Interviewer: A tryptophan sits on a strand in the site on our target, a bacterial capsular biosynthesis protein.

Target sequence: MRICIDIDGTICTLRQAHETYQDVKPLEGAAERIMALKERGFYIILCTARHMKTCESNVGRVVAKEGLTLLEWLRNHGFVYDEIWFGKPYAHVYIDDRALQFNGSWQHIEDDLINSYL

Starting minibinder: GPVEIEYPPGVMPEEILEGIRESFRRYQAKNPDLRLRIKIEATKLPDGRTHHQIRIIQRPANQ

Backbone model:
Amino acid sequence: MRICIDIDGTICTLRQAHETYQDVKPLEGAAERIMALKERGFYIILCTARHMKTCESNVGRVVAKEGLTLLEWLRNHGFVYDEIWFGKPYAHVYIDDRALQFNGSWQHIEDDLINSYL
Amino acid sequence: GPVEIEYPPGVMPEEILEGIRESFRRYQAKNPDLRLRIKIEATKLPDGRTHHQIRIIQRPANQ
């Protein structure tokens, strides 16, 4: 079973104009909840549209420049995962029949909710 | 060990591929308990653009 989880605004704060991506903060409970899902046997995919608003056709440049920053940030804040997907299309709205709307809190992402999608 | 990268011939300019390899080589060197594999795929869209998918797969080094 596979779970795909967005990064910016979901496991960490949105980068502010005065920040770099090294400065974003993990959201409370995100790393712990994701670790619990992985321990249940889920394949964890973290996905990101970082830098894709203006660079969609150049995802290789994005990964070459920013990939290390992301991996170091994830490791430093205790995030586990099996895979990272760069190149998520930048969009204002995502419509998908297999999506949880993240409400800003990992507290509500419980086993019963996840199980309702299985 | 070196970072494994799988990609079709001509998927990207070589300098971009080398930049990707070098970034993840630095990460893997700092994290010797991990092994990274990078898979790059490209799909031509109907409008002539190319969509790239880059996946970074992480495993413990002994698996």

How do they meet?

Designer: That tryptophan is the target's W85. The binder's second strand runs alongside it, pairing with the backbone of target D82, I84 and F86, while the binder's helix covers the target's stretch from G60 to R75. All structures and binding changes here come from computer predictions, not measurements.

Interviewer: What does G19A/K30R/L34V/I38V do to the binder?

Designer: It is predicted to be helpful and becomes the baseline. On the helix, R30 keeps lysine's salt bridge to target E72, and A19 still only grazes A64. The first-strand valines add no contact, but nearby binder L36 now meets target L71. Alanine may steady the helix, though no edit is isolated.

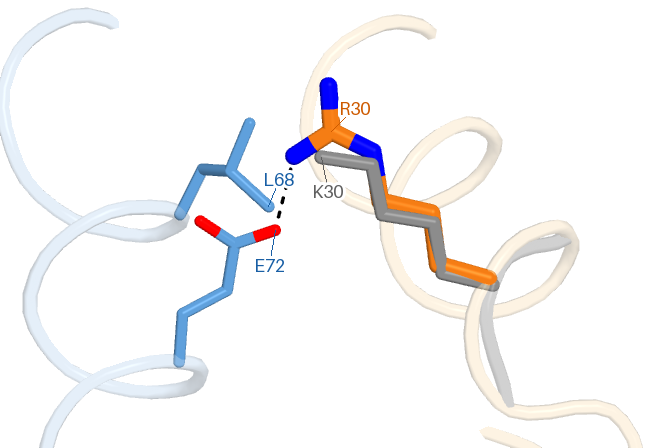
K30R beside target L68 and E72, with the old side chain gray, the new one orange and target residues blue. The close-ups each come from a single predicted structure, whose polar contacts are dashed; the text goes by what most predictions agree on, which may be fewer bonds.

Interviewer: And L36M/Q58Y?

Designer: This mutant underperforms in silico. M36 still rests on target L71. At the second strand's end, tyrosine keeps the backbone pairing with target D82 but loses glutamine's hydrogen bond to Y81. Binder D33 also loses its salt bridge to target R75, so both polar losses may contribute.

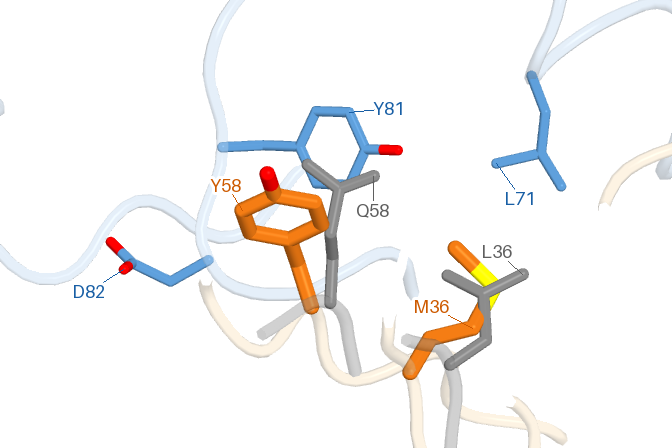
Q58Y and L36M with target L71, Y81 and D82.

Interviewer: What about I20F/S23I/F24W/R55Y?

Designer: It is expected to be a far weaker binder, with no reliable placement on the target. Baseline I20 and F24 lie against the target's helix at G60, V63, A64 and G67, where larger side chains may not fit. The edits also replace S23, which skims that helix, and remove R55's salt bridge to target E83.

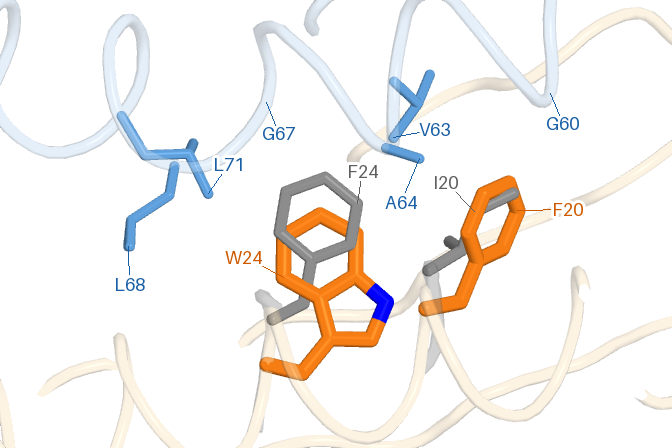
I20F and F24W with target G60, V63, A64, G67, L68 and L71.

Interviewer: How does I16Y/A19G/Y27W/D33E fare?

Designer: It underperforms badly in silico. On the binder's helix, Y16 shifts from target G60 toward N58, W27 keeps L68 and L71 but loses E72, and G19 leaves A64. In the following loop, E33 loses the salt bridge to R75. Binder I20 and F24 shed contacts too, suggesting a poorly seated helix.

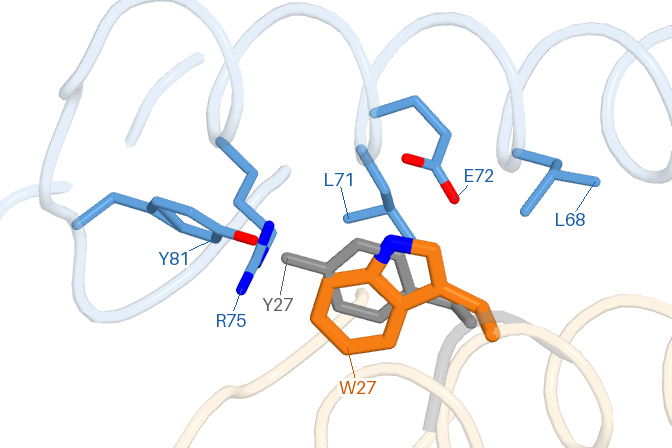
Y27W with target L68, L71, E72, R75 and Y81.

Interviewer: And M12L/A19P/I20M?

Designer: The prediction is that it's harmful. L12, in the loop before the helix, hardly reaches target G60, which methionine covered. M20 retains isoleucine's partners. Proline at 19 removes a backbone hydrogen-bond donor and may distort the helix, which would fit binder I16 losing target R61.

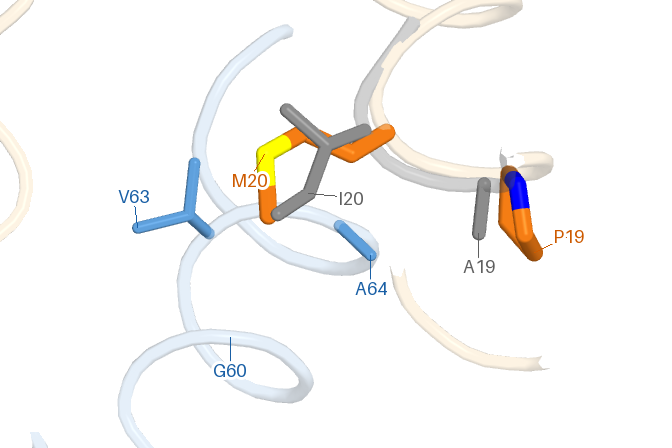
I20M and A19P with target G60, V63 and A64.

Interviewer: What happens with F24M/D47S/H52I?

Designer: It outperforms the baseline in silico and replaces it. M24 keeps target G67 and L71 while giving up V63, and loop residue 47 stays off the target. On the second strand, I52 takes over histidine's contact with target V59. A nonpolar, strand-favoring residue plausibly suits that spot, but the credit can't be divided.

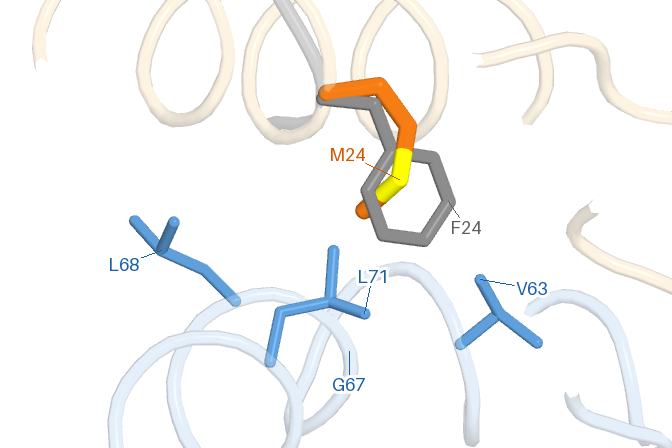
F24M with target V63, G67, L68 and L71.

Interviewer: How about I54L/R55Y/I56K/I57V?

Designer: That is predicted to be very harmful, and the complex becomes uncertain. In the baseline, these second-strand residues pair with target I84 and F86 and cover V59, V63, E83 and W85. Lysine puts a charge where I56 met the F86 ring, and tyrosine removes the salt bridge to E83. Either could be costly.

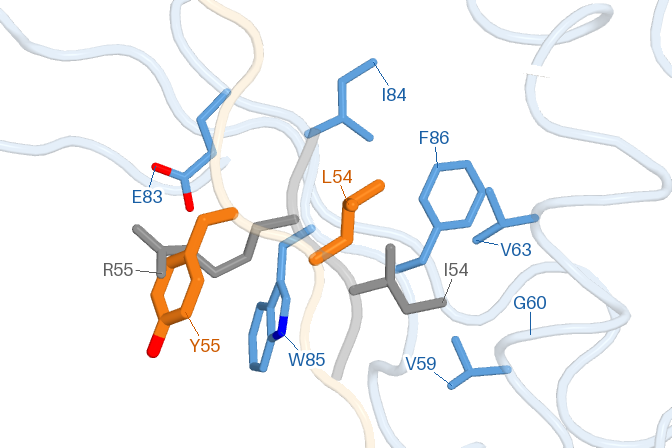
I54L and R55Y laid onto the earlier design's pose, with target V59, V63 and E83 to F86.

Interviewer: And R26S/L36V/Q53V/I57K?

Designer: We expect a weaker binder. V53 still touches target W85, K57 meets E83 without a salt bridge, and S26 skims L68 as arginine did. However, V36 loses target L71, binder R55 leaves W85, and Q58 unpairs from D82. The strand's end may be fraying.

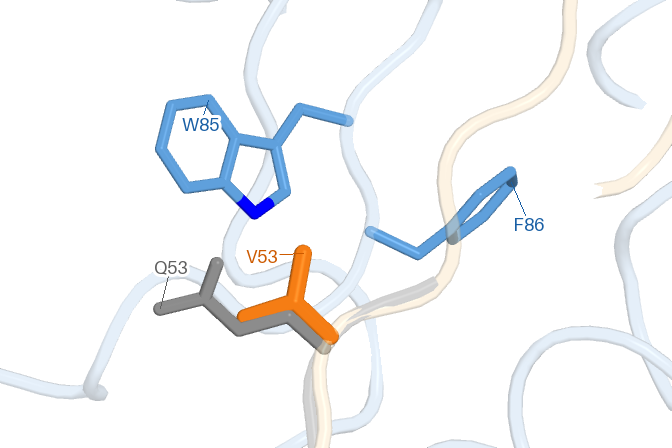
Q53V with target W85 and F86.

Interviewer: What of R26Q/R30F/I54P/R55K?

Designer: In silico, it underperforms. Q26 settles onto target L68, but F30 loses the salt bridge to E72 and K55 the one to E83. P54 keeps V59, V63 and a backbone bond to F86. Proline generally suits strands poorly, so strain may add to the lost charge pairs.

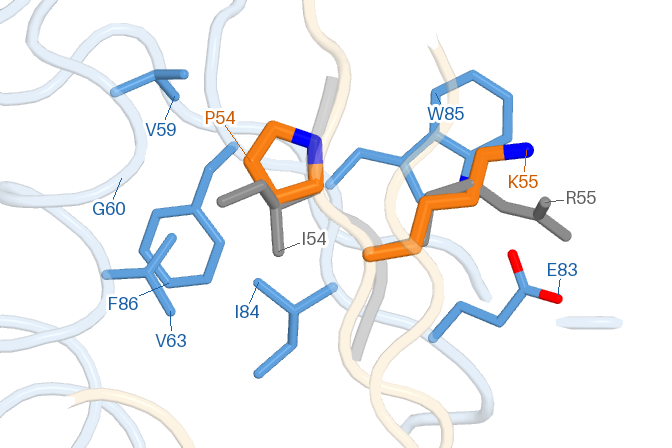
I54P and R55K with target V59, V63 and E83 to F86.

Interviewer: And I20V/L36S?

Designer: The pair is predicted to be harmful. V20 holds target G60 and V63 but no longer reaches A64, while S36 loses leucine's faint touch on L71. Binder M24 also leaves target G67. Trimming two hydrophobic side chains probably loosens the helix's fit.

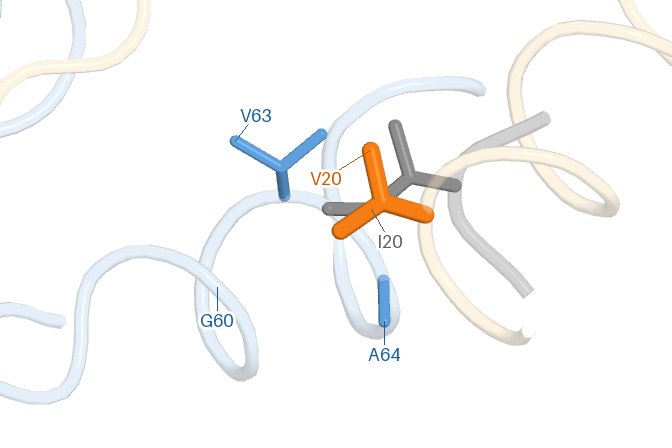
I20V with target G60, V63 and A64.

Interviewer: What does N31E/Q58N give?

Designer: A mutant expected to bind more weakly. In the loop, E31 trades a hydrogen bond to target R75 for a salt bridge, but binder D33 loses its own, so no charge pair is gained overall. The shorter N58 bonds to target Y81 through that residue's backbone, perhaps a poorer arrangement.

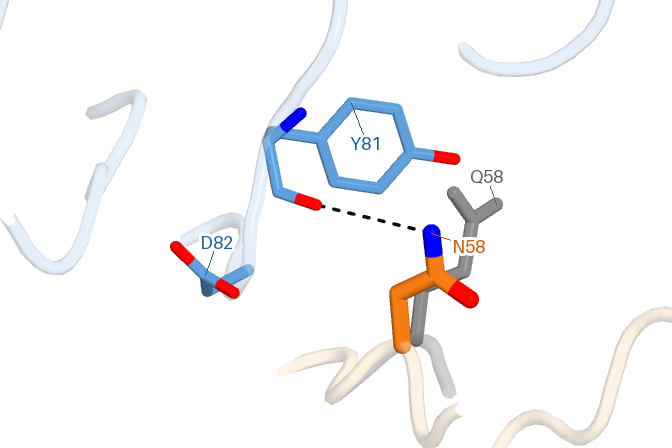
Q58N with target Y81 and D82.

Interviewer: And E4P/K39R?

Designer: These edits are predicted to be helpful and are carried forward. Position 4, in an early loop, and position 39, on the first strand, make no lasting target contact before or after. The interface contacts don't explain the gain.

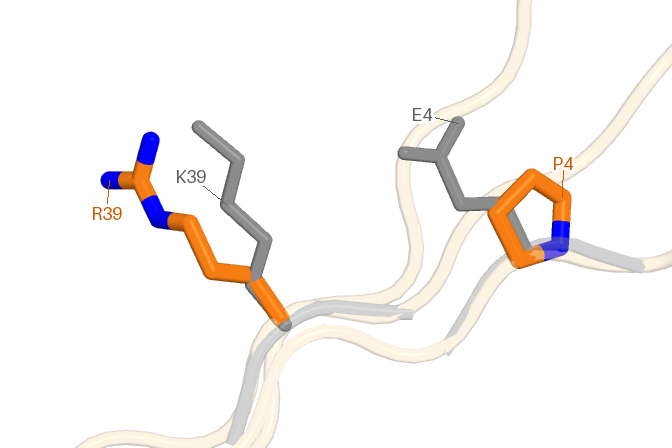
E4P and K39R, with no target residue close enough to be drawn.

Interviewer: How does R30I/H51Q compare?

Designer: It is predicted to be harmless, about level with the baseline, which stays. I30 gives up the salt bridge to target E72, and binder Q53 loses a hydrogen bond to W85. Q51, on the second strand, brushes target P89 as well as G87. That salt bridge therefore looks dispensable, unless Q51 compensates.

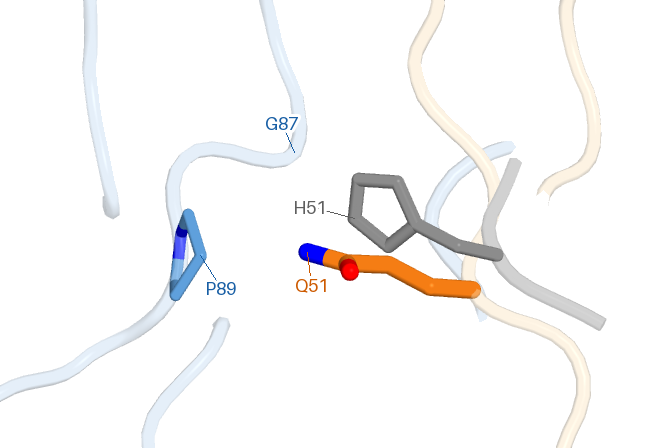
H51Q with target G87 and P89.

Interviewer: And R30T/I54R/I56V?

Designer: It is expected to be a much weaker binder, and no dependable pose emerges. Arginine brings a long, charged side chain where I54 covered target V59 and V63, and valine shortens the residue facing F86. Since R30 seems replaceable, the strand edits are the likelier cause.

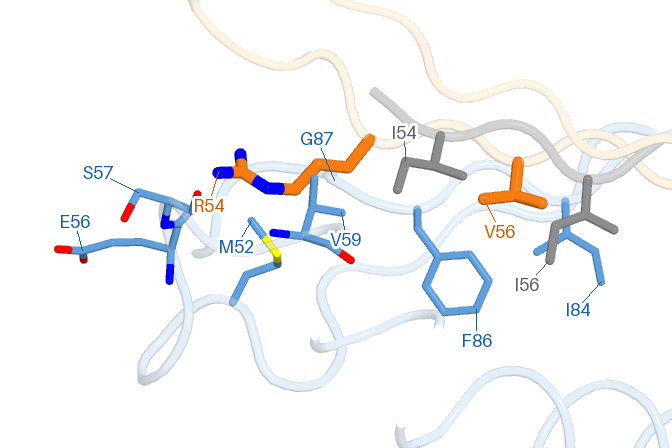
I54R and I56V laid onto the earlier design's pose, with target residues including V59, I84 and F86.

Interviewer: What about I16F/R26S/D33A/I54V?

Designer: This one underperforms in silico. F16 keeps target G60 and R61, but S26 drops away from L68 and A33 cannot pair with R75. V54 retains V63 and the backbone bond to F86 while losing V59, suggesting that isoleucine's extra carbon helps fill that patch.

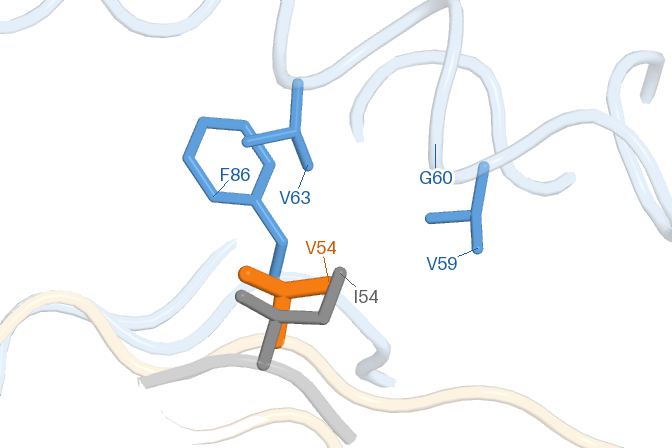
I54V with target V59, G60, V63 and F86.

Interviewer: And M24Q/L36I/I54Y/R55D?

Designer: It is predicted to be severely harmful, leaving the binder's position unresolved. Q24 puts a polar group where methionine met target L71, which L36 also grazed. Y54 may crowd V59 and V63, and D55 places a negative charge where arginine paired with target E83, inviting repulsion.

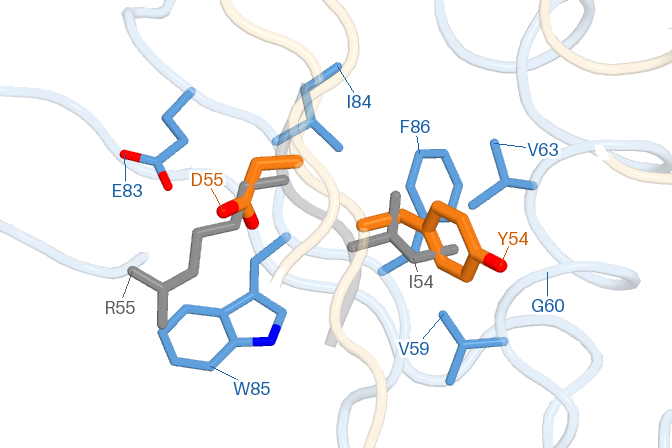
I54Y and R55D with target V59, V63 and E83 to F86.

Interviewer: How does I16E/Y27V/Q53M do?

Designer: A weaker binder is expected. E16 keeps target R61 without a salt bridge and loses G60. The smaller V27 holds L68 and L71 but not E72. M53 touches W85 and G87 but lacks glutamine's hydrogen bond. Binder I20 and M24 lose contacts while S23 gains some, suggesting the helix shifts.

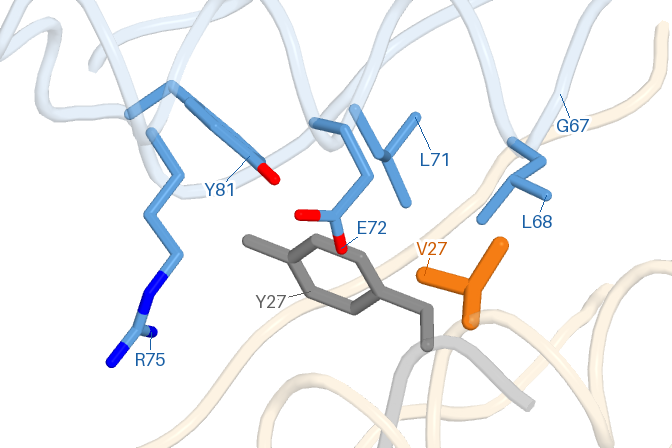
Y27V with target G67, L68, L71, E72, R75 and Y81.

Interviewer: And M24L/R30K/L36I?

Designer: It underperforms the baseline in silico. K30 preserves the salt bridge to target E72, and I36 remains at the fringe of L71. But L24 only skims G67 and L71, where methionine sat firmly. Leucine's branched shape may fit this surface less well.

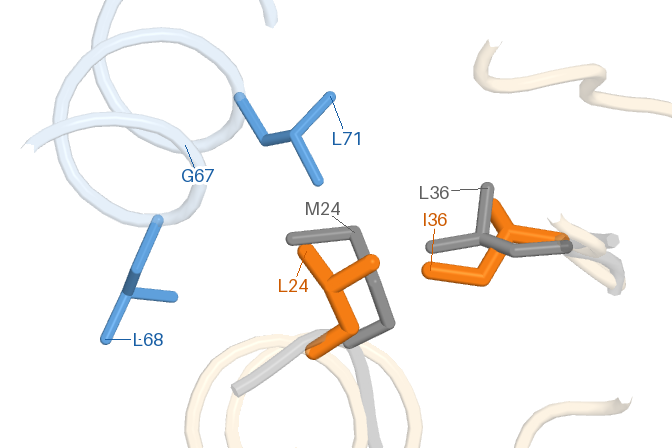
M24L and L36I with target G67, L68 and L71.

Interviewer: Which design is best overall?

Designer: The one carrying E4P/G19A/F24M/K30R/L34V/I38V/K39R/D47S/H52I. Its interface is predicted with confidence, and it is expected to be a far stronger binder than the start.

Final sequence: GPVPIEYPPGVMPEEILEAIRESMRRYQARNPDVRLRVRIEATKLPSGRTHIQIRIIQRPANQ

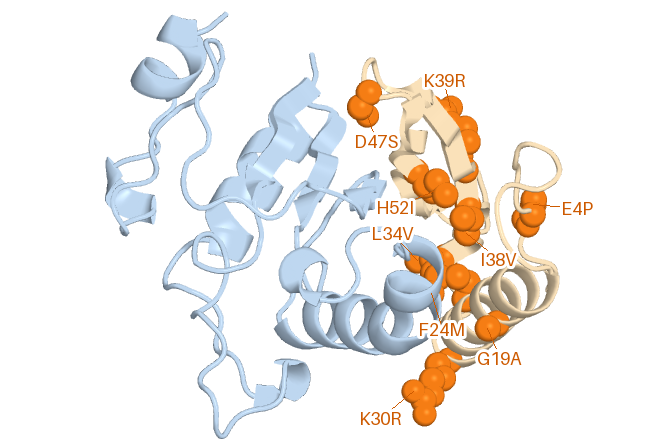
The whole final complex, with the target pale blue, the binder pale orange and side chains that differ from the start as orange spheres.

Interviewer: So what does this target want from a binder?

Designer: The predictions favor a strand paired with target D82, I84 and F86. It carries isoleucines at 52, 54 and 56 against V59, V63 and F86, arginine at 55 opposite E83, and glutamines at 53 and 58 bonding to W85 and Y81.

Against the target's helix, they favor nonpolar M12, I16, I20 and M24, followed by Y27 spanning L68, L71 and E72. In the loop, N31 and D33 engage target R75, while position 30 seems more forgiving.

Avoid charge or extra bulk at 54, charge at 56, an acid at 55, proline within the helix, and resizing I20 or Y27. Every mutant altering I54 does worse in silico, although, like all these preferences, that is inferred from edits made in groups.